# Side-chain replacements in a minibinder against a Nonomuraea dietziae dehydrogenase

A β-strand edge flanked by hydrophobic helices poses a double chemical problem: its polar backbone needs hydrogen-bond partners, while the greasy side chains around it need shelter from water. Such was the site on this target, an NAD(P)-dependent dehydrogenase of the short-subunit alcohol dehydrogenase family from Nonomuraea dietziae. All structures and binding effects here came from computation rather than measurement.

Target sequence: MMTLDLRDPMAVDVFATAVEERYGRVDILVTSATATTAAPFESVSARAERALIEDNFLQVTGLIRRMLPLMGDGSAIVNLVQDEPCHALDAAVKAAVESLSGSLAVELAPRGISVMAVTVEQAYQLWWSGIPSV

Starting 70-residue minibinder: SSARRPVALVFIDDPEAAALVARFLRRQGYPVRIVPDIEEGRRFVEEHDNVALIIFDDPDGLRLTFEEPR

In silico complex, binder last:
């Protein structure tokens, strides 16, 4: 058995098909774009740069693209992004996911789907502190 | 009109982040299962009626195991 890779559209498709057949819908989709080089731009090889984009951006878009047909009114997409990256490529990938999230929020609002990008730190602070719900 | 429970899919490769999201979803009333990879998630989906499902891809083999509510 191959190691399932979230960047592999076939593995994601097999999983999504099982979800569709069993449940018919997805109400909340959470992705994680927090992989990091943690290295200055000139120290990152082309191979590492490609892997960073694949692990953070293409994984996110691929999961969203495949699951979106199963999502409807009242559903939500939450993309976790890196907290305060200090290196250029890490910051660029975070910004790309934030921009994607903002634009998708506008595009998907007519379908009743919300989209947000939050840092792991923001999620931790909100959820761990037990902030009262509405 | 549907009596179905909400379906949550979480793709996280950090077990601490996965546990945090699981706690959040459970406080919102979702039944949450954490599985160690997408293949286990597929088997779980095929065997159960509904759950909120968290999948994390942890190549180090670390896992968080939580008993699903009812």
């Amino acid at each position: 058995m191959m190691t399932l890779d979230l960047r592999d559209p076939m593995a994601v498709d097999v999983f999504a098909t099982a979800v569709e057949e069993r449940y018919g819908r997805v109400d909340i989709l959470v992705t994680s774009a927090t992989a990091t080089t943690a290295a200055p731009f000139e120290s990152v090889s082309a191979r590492a740069e490609r892997a960073l984009i694949e692990d953070n951006f293409l994984q996110v878009t691929g999961l969203i693209r495949r699951m979106l047909p199963l999502m409807g009114d009242g559903s939500a997409i939450v993309n976790l992004v890196q907290d305060e990256p200090c290196h250029a490529l890490d910051a660029a990938v975070k910004a790309a996911v934030e921009s994607l999230s903002g634009s998708l929020a506008v595009e998907l609002a007519p379908r009743g789907i919300s989209v947000m990008a939050v840092t792991v730190e923001q999620a931790y602070q909100l959820w761990w502190s037990g902030i009262p719900s509405v | 009109s549907s009596a179905r429970r909400p379906v949550a899919l979480v793709f996280i490769d950090d077990p601490e982040a996965a546990a945090l999201v699981a706690r959040f979803l459970r406080r919102q009333g979702y039944p949450v299962r954490i599985v160690p990879d997408i293949e286990e998630g597929r088997r779980f989906v095929e065997e159960h009626d509904n759950v909120a499902l968290i999948i994390f891809d942890d190549p180090d083999g670390l896992r968080l195991t939580f008993e699903e509510p009812r």

In the starting model, the binder's first strand and the loop before it paired with the target backbone from D27 to S32. The binder's second helix lay along the target helix bearing F15, and its first helix met target W127. Each mutant was made from, and compared with, the baseline, meaning the best design up to that point.

## F11V

The F11V mutant was a poorer predicted binder than the starting design, which remained the baseline. From the binder's first strand, F11 had reached among target L6, F15, L29, L63 and M67, while its backbone hydrogen-bonded to target V30 and S32. With valine, no reliable complex emerged. Valine suits a strand, but it was probably too short to fill this hydrophobic pocket.

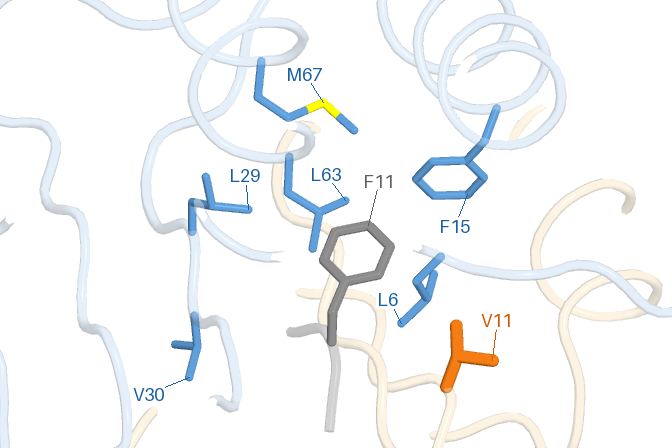
Binder F11V laid onto the earlier design's pose, with the old side chain in gray, the new one in orange, and target L6, F15, L29, V30, L63 and M67 in blue. Only one of the repeated predictions is pictured each time, with dashes for its possible hydrogen bonds; the description keeps to bonds found in a majority of the models.

## F24G, E46R, D49E and F66A

Together, F24G, E46R, D49E and F66A gave a far better predicted binder, and all four passed into the new baseline. F24, on the binder's first helix, had rested against target W127, whereas glycine only grazed target Y124, W127 and W128. In a binder loop, D49E gave up a salt bridge to target R22. Binder position 46, on the second helix, stayed marginal, and loop position 66 had no lasting contact in either form.

The binder shifted, bringing its A17 against target V120 and its L25 against target W127, while its R27 hydrogen-bonded to the backbone of target W128. Binder I12 lost contact with target S32. Removing the phenyl ring at position 24 may have let the first helix settle closer, but no replacement could be credited individually.

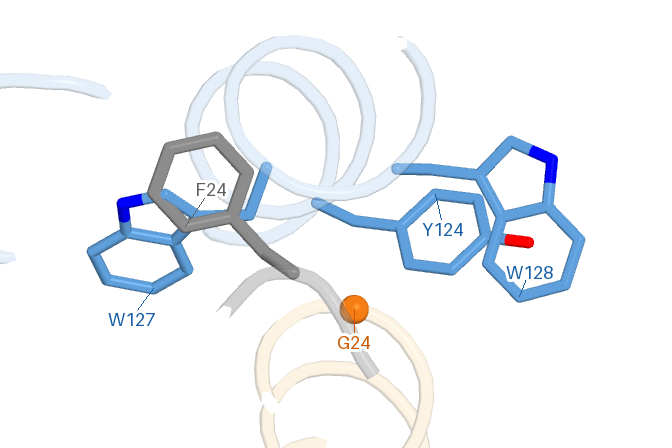
Binder F24G beside target Y124, W127 and W128.

## V45Y

V45Y left the design far less likely to bind, by the model, and was dropped. On the binder's second helix, valine had nestled among target F15, A18, V19, R22 and Y23. The mutant could not be placed with confidence, which suggested that this niche between helices lacked room for a phenol ring.

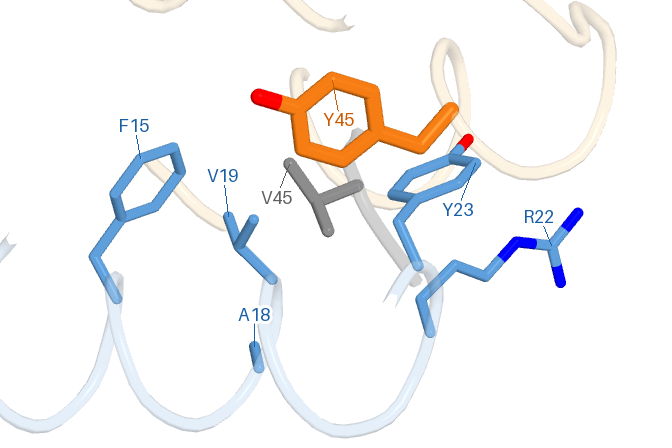
Binder V45Y with target F15, A18, V19, R22 and Y23.

## L9Y, V10L, I38F and N50F

The mutant combining L9Y, V10L, I38F and N50F was far inferior by the score, so the baseline stood. In the binder's first strand, L9 had contacted target F15, V19, V26 and M67, and V10 had met target V30. Binder I38, on the second helix, had covered target L4, L6, A11, V12 and F15, while binder N50 only brushed target Y23 from a loop. No dependable pose remained. Added rings may have crowded the hydrophobic interface, though their effects were not separated.

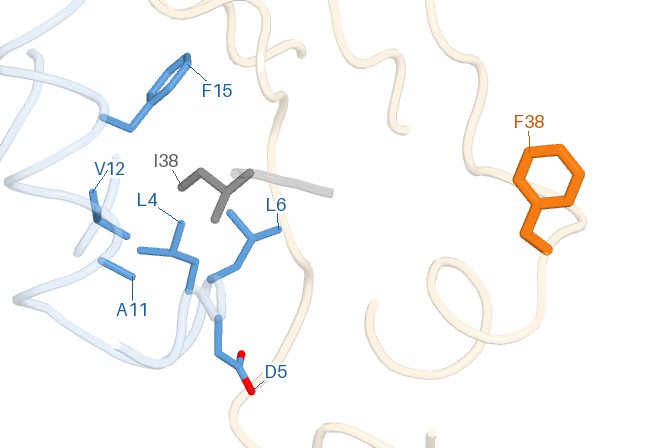
Binder I38F laid onto the earlier design's pose, near target L4, D5, L6, A11, V12 and F15.

## R4D, V21I, G24W and E68F

With R4D, V21I, G24W and E68F, the design became a much poorer predicted binder and was set aside. In the binder's loops, R4 had lain against the like-charged target R25, and E68 had skimmed target S45. On its first helix, V21 had touched target W127, with G24 lightly facing the same aromatic patch. The mutant had no trustworthy placement. Aspartate should have eased the charge repulsion, but extra bulk at positions 21 and 24 might have pushed the helix away; the cause remained unresolved.

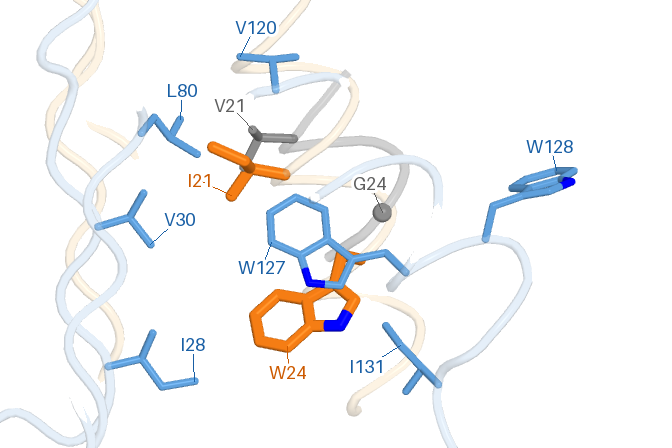
Binder G24W and V21I among target I28, V30, L80, V120, W127, W128 and I131.

## A8I

A8I was superior by the score and joined the baseline. Both alanine and isoleucine at this first-strand position contacted target I28, but the larger side chain probably buried more of it, and β-branched residues generally favor strands. Elsewhere, binder Y30 moved from target I28 to I131, and binder D57 traded a hydrogen bond to the backbone of target L6 for contact with target D5.

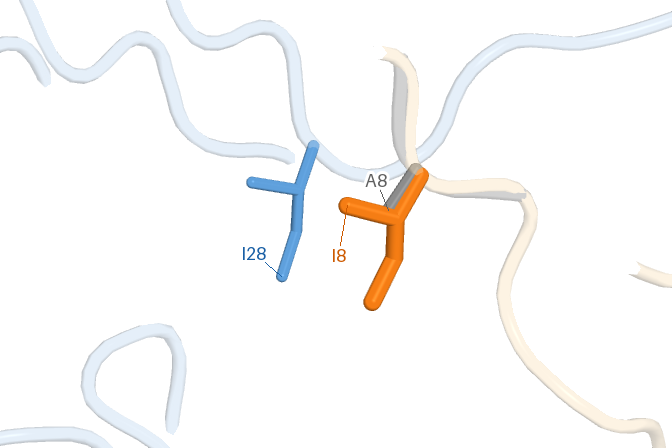
Binder A8I next to target I28.

## D57A

D57A produced a poorer predicted binder and was not kept. The aspartate, on the binder's third strand, had sat against target D5, placing negative charges close together. Alanine made only glancing contact with target L4. Relieving that repulsion might have been expected to help, so the contacts did not readily explain the result.

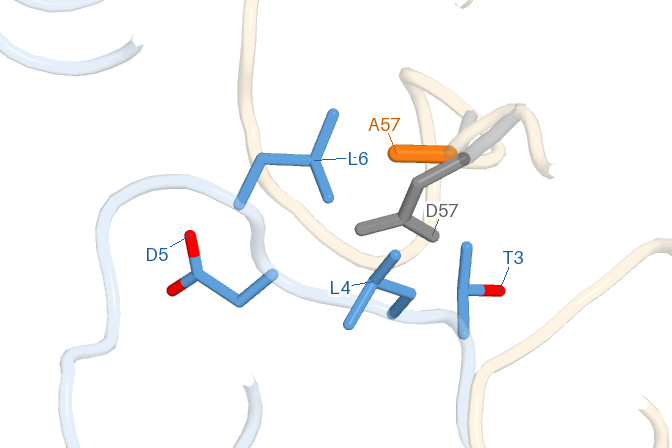
Binder D57A alongside target T3, L4, D5 and L6.

## Q28Y

By the model, the Q28Y mutant was less likely to bind, and glutamine stayed. From the binder's first helix, Q28 had hydrogen-bonded to the backbone of target W127 and lain against target W127, G130 and I131. Tyrosine still reached target G130 and I131 and bonded to the I131 backbone, but lost W127. New contacts from binder P6 to target V134 and from binder R63 to target D55 apparently did not compensate. The flexible amide may have fitted the end of this target helix better than a rigid ring.

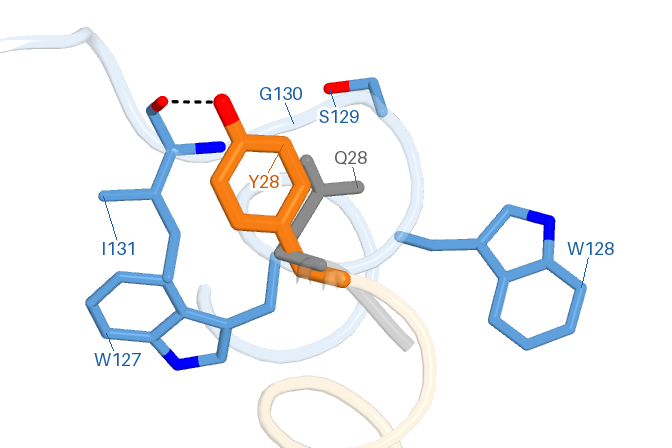
Binder Q28Y with target W127, W128, S129, G130 and I131.

## V45M

The replacement V45M was inferior by the score and was discarded. Methionine kept valine's contacts with target A18, V19, R22 and Y23 and added a backbone hydrogen bond to target Y23, but no longer touched target F15. Along the same helix, binder I38 left target A11 for M2 and V14, and binder R42 lost target V14. Binder D57 also parted from target D5. The longer side chain seemed to disturb the seating of the second helix.

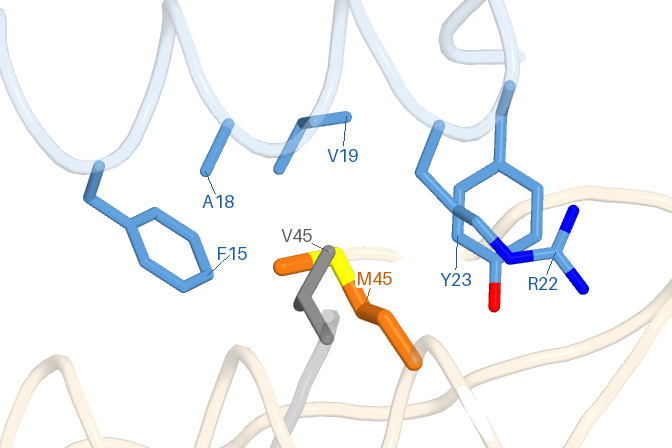
Binder V45M among target F15, A18, V19, R22 and Y23.

## L9K

L9K made a far poorer predicted binder, leaving the baseline unchanged. This first-strand leucine had been enclosed by target F15, V19, V26 and M67, with its backbone paired to target I28 and V30. The lysine mutant found no convincing pose, probably because burying a charged amine among nonpolar side chains carries a heavy desolvation cost.

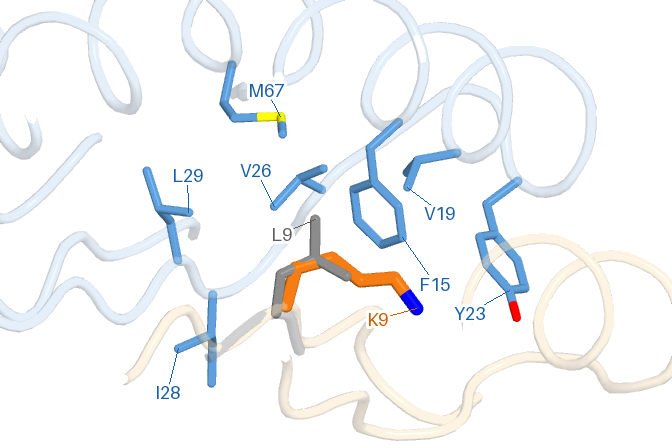
Binder L9K with target F15, V19, Y23, V26, I28, L29 and M67.

## P6Q, L9G, F11V and R46V

A mutant carrying P6Q, L9G, F11V and R46V was much less likely to bind, by the model, and went no further. Binder P6 had leaned on target D27 from a loop, and binder R46 had only skirted target A18 and R22. Binder L9 and F11 had filled the hydrophobic surface around target F15 and M67. Shortening both plausibly explained why no reliable complex formed, although only F11V had been tested alone, on an earlier baseline.

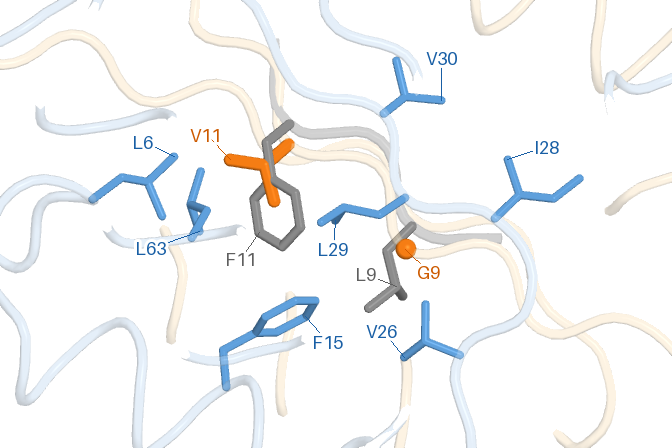
Binder F11V and L9G with target L6, F15, V26, I28, L29, V30 and L63.

## R4K, I38R, V45F and R46A

The set R4K, I38R, V45F and R46A proved far inferior by the score and was rejected. At binder position 4, lysine lost arginine's contact with target R25 and its salt bridge to target D27. At position 38, arginine touched target V14 and F15, abandoning L6, A11 and V12. Binder F45 kept target F15 and Y23 but lost A18, V19 and R22, and binder position 46 stayed peripheral.

The pose shifted, and binder R42, H48 and D57 lost their interactions with target V14, R22 and D5, respectively. A charge and a ring on the second helix's contact face may together have unseated it.

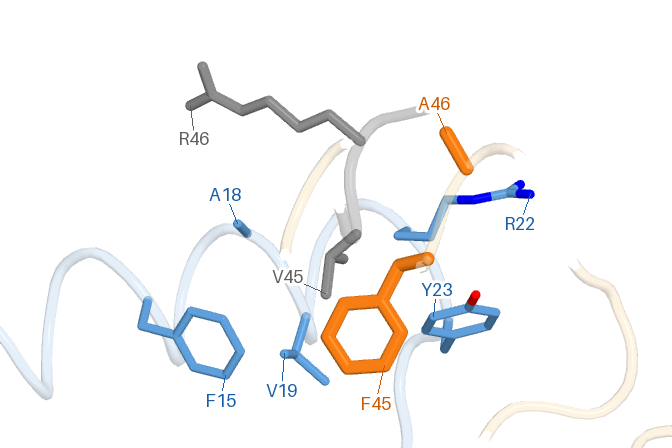
Binder V45F and R46A beside target F15, A18, V19, R22 and Y23.

## I8Y, F11Y, R27S and E39Q

Introducing I8Y, F11Y, R27S and E39Q yielded a much poorer predicted binder, and none was retained. Binder I8 had covered target I28, F11 had occupied the pocket lined by target L29 and L63, and R27 had rested on target W128. Binder E39 had no persistent partner in this baseline. The mutant's placement was uncertain. Polar hydroxyls on both faces of the first strand were a plausible cause, but this mutant could not establish that.

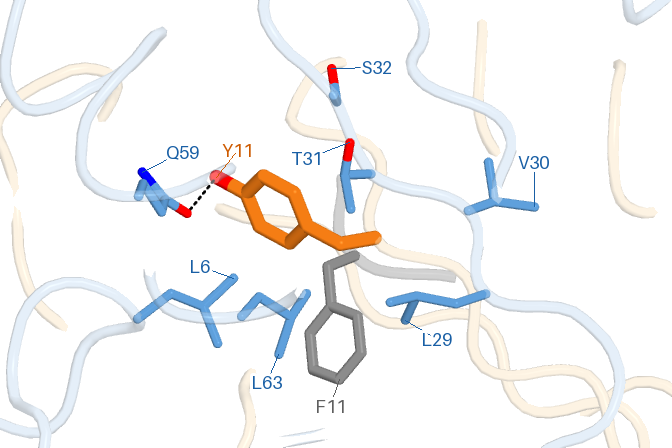
Binder F11Y with target L6, L29, V30, T31, S32, Q59 and L63.

## V7Y

After V7Y, the design was far less likely to bind, by the model, so valine was kept. Just before the binder's first strand, V7 had tucked against target Y23, R25 and V26 while its backbone hydrogen-bonded to target D27 and I28. Tyrosine gave no credible pose. Its ring may have been too large to let the backbones pair.

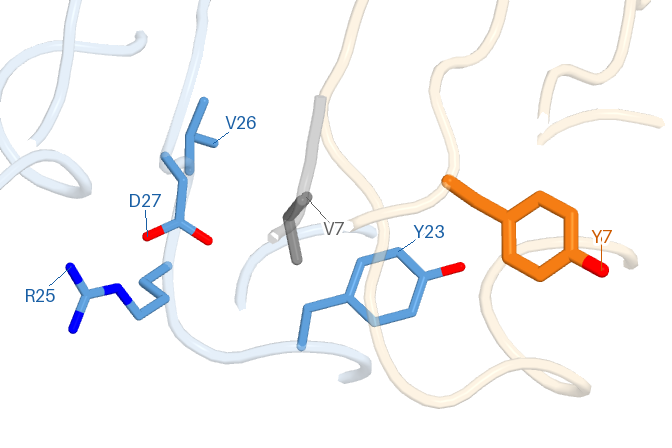
Binder V7Y laid onto the earlier design's pose, near target Y23, R25, V26 and D27.

## L25P

L25P was greatly inferior by the score and was not adopted. Like leucine, proline at this first-helix position touched target W127. Binder R23 gained contact with target Y124, but hydrogen bonds from binder Q28 to target W127 and from binder V45 to target R22 disappeared. Proline lacks the amide hydrogen that a helix needs, so it probably distorted the binder despite preserving the local contact.

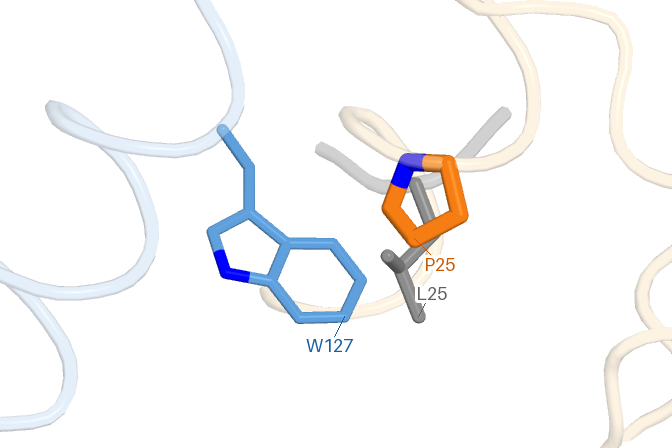
Binder L25P next to target W127.

## F11V, L20Y, R27W and L53F

Combining F11V, L20Y, R27W and L53F gave a far poorer predicted binder, and the baseline held. On the binder's first helix, L20 had met target V120 and Y124, and R27 had met target W128. Binder L53, on the third strand, had joined binder F11 in covering target F15. No secure pose was found. F11V had been unfavorable alone and probably contributed, while the effect of each new aromatic ring remained unknown.

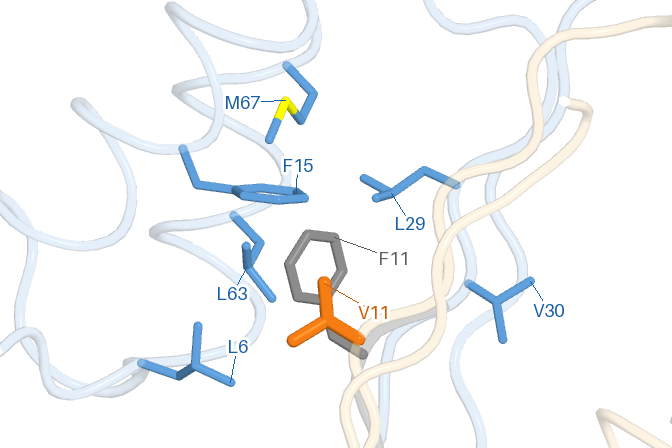
Binder F11V among target L6, F15, L29, V30, L63 and M67.

## G41V

By the model, G41V made the design much less likely to bind, and glycine remained. G41 had made only faint contact with target F15, but it lay between binder I38 and V45 on the contact face of the second helix. The valine mutant could not be positioned reliably. The absence of a side chain may have been what left room for the target's ring.

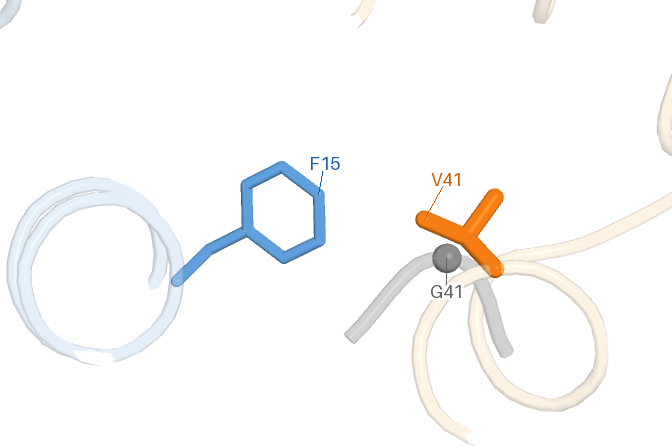
Binder G41V beside target F15.

## I38L

The I38L mutant was a better predicted binder and became the baseline. On the binder's second helix, leucine retained isoleucine's contacts with target L6, A11, V12 and F15 and also reached target L4. Binder R63 gained a salt bridge to target D55, while binder D57 drew away from target D5. Moving the side-chain branch outward probably improved the fit at the same size and hydrophobicity, and leucine generally suits helices better.

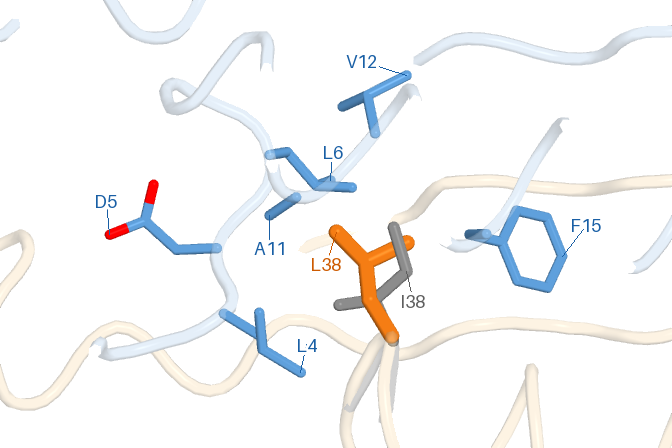
Binder I38L with target L4, D5, L6, A11, V12 and F15.

## F11Y

On its own, F11Y was far inferior by the score and was not carried forward. The binder's phenylalanine had been surrounded by target L6, F15, L29, L63 and M67, and adding a hydroxyl left no dependable complex. The pocket presumably offered that group too little space or no suitable hydrogen-bond partner.

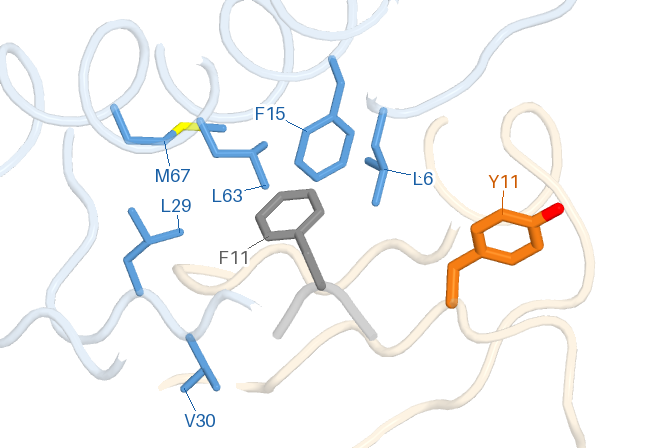
Binder F11Y laid onto the earlier design's pose, among target L6, F15, L29, V30, L63 and M67.

## The resulting design: A8I, F24G, I38L, E46R, D49E and F66A

The best design overall was the baseline established by I38L, which also carried A8I, F24G, E46R, D49E and F66A. It was a far better predicted binder than the start, with a confidently modelled interface.

Final sequence: SSARRPVILVFIDDPEAAALVARGLRRQGYPVRIVPDLEEGRRFVREHENVALIIFDDPDGLRLTAEEPR

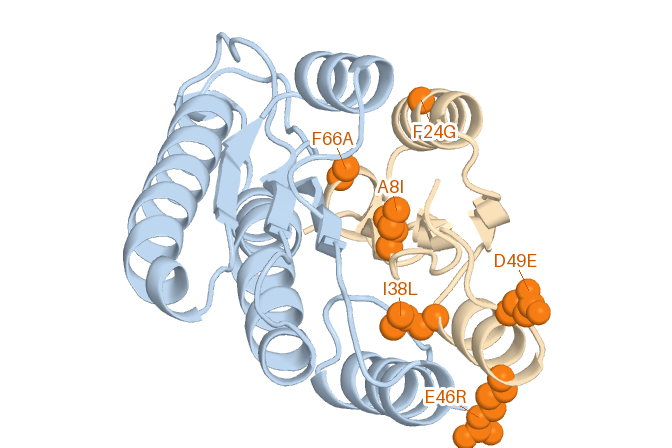
The whole final complex, with the target in pale blue, the binder in pale orange, and side chains that differ from the start as orange spheres.

## What the predictions favored

The predictions favored backbone pairing from binder V7, L9 and F11 to the target's D27–S32 stretch, supported by closely fitted nonpolar side chains: compact valine at 7, isoleucine at 8, leucine at 9 and phenylalanine at 11. Around target F15, they preferred a second helix with leucine at 38, glycine at 41 and valine at 45. Near target W127, they favored an unbroken first helix bearing L25 and the hydrogen-bonding Q28. Glycine at binder position 24 belonged to the largest gain but was never tested alone, and aspartate outperformed alanine at 57 for unclear reasons.

The binder changes to avoid, by the model, were a positive charge at 9, a shorter or hydroxyl-bearing side chain at 11, proline at 25, and added bulk at 7, 28, 41 or 45. The single replacements that improved predicted binding were both aliphatic changes at existing hydrophobic contacts.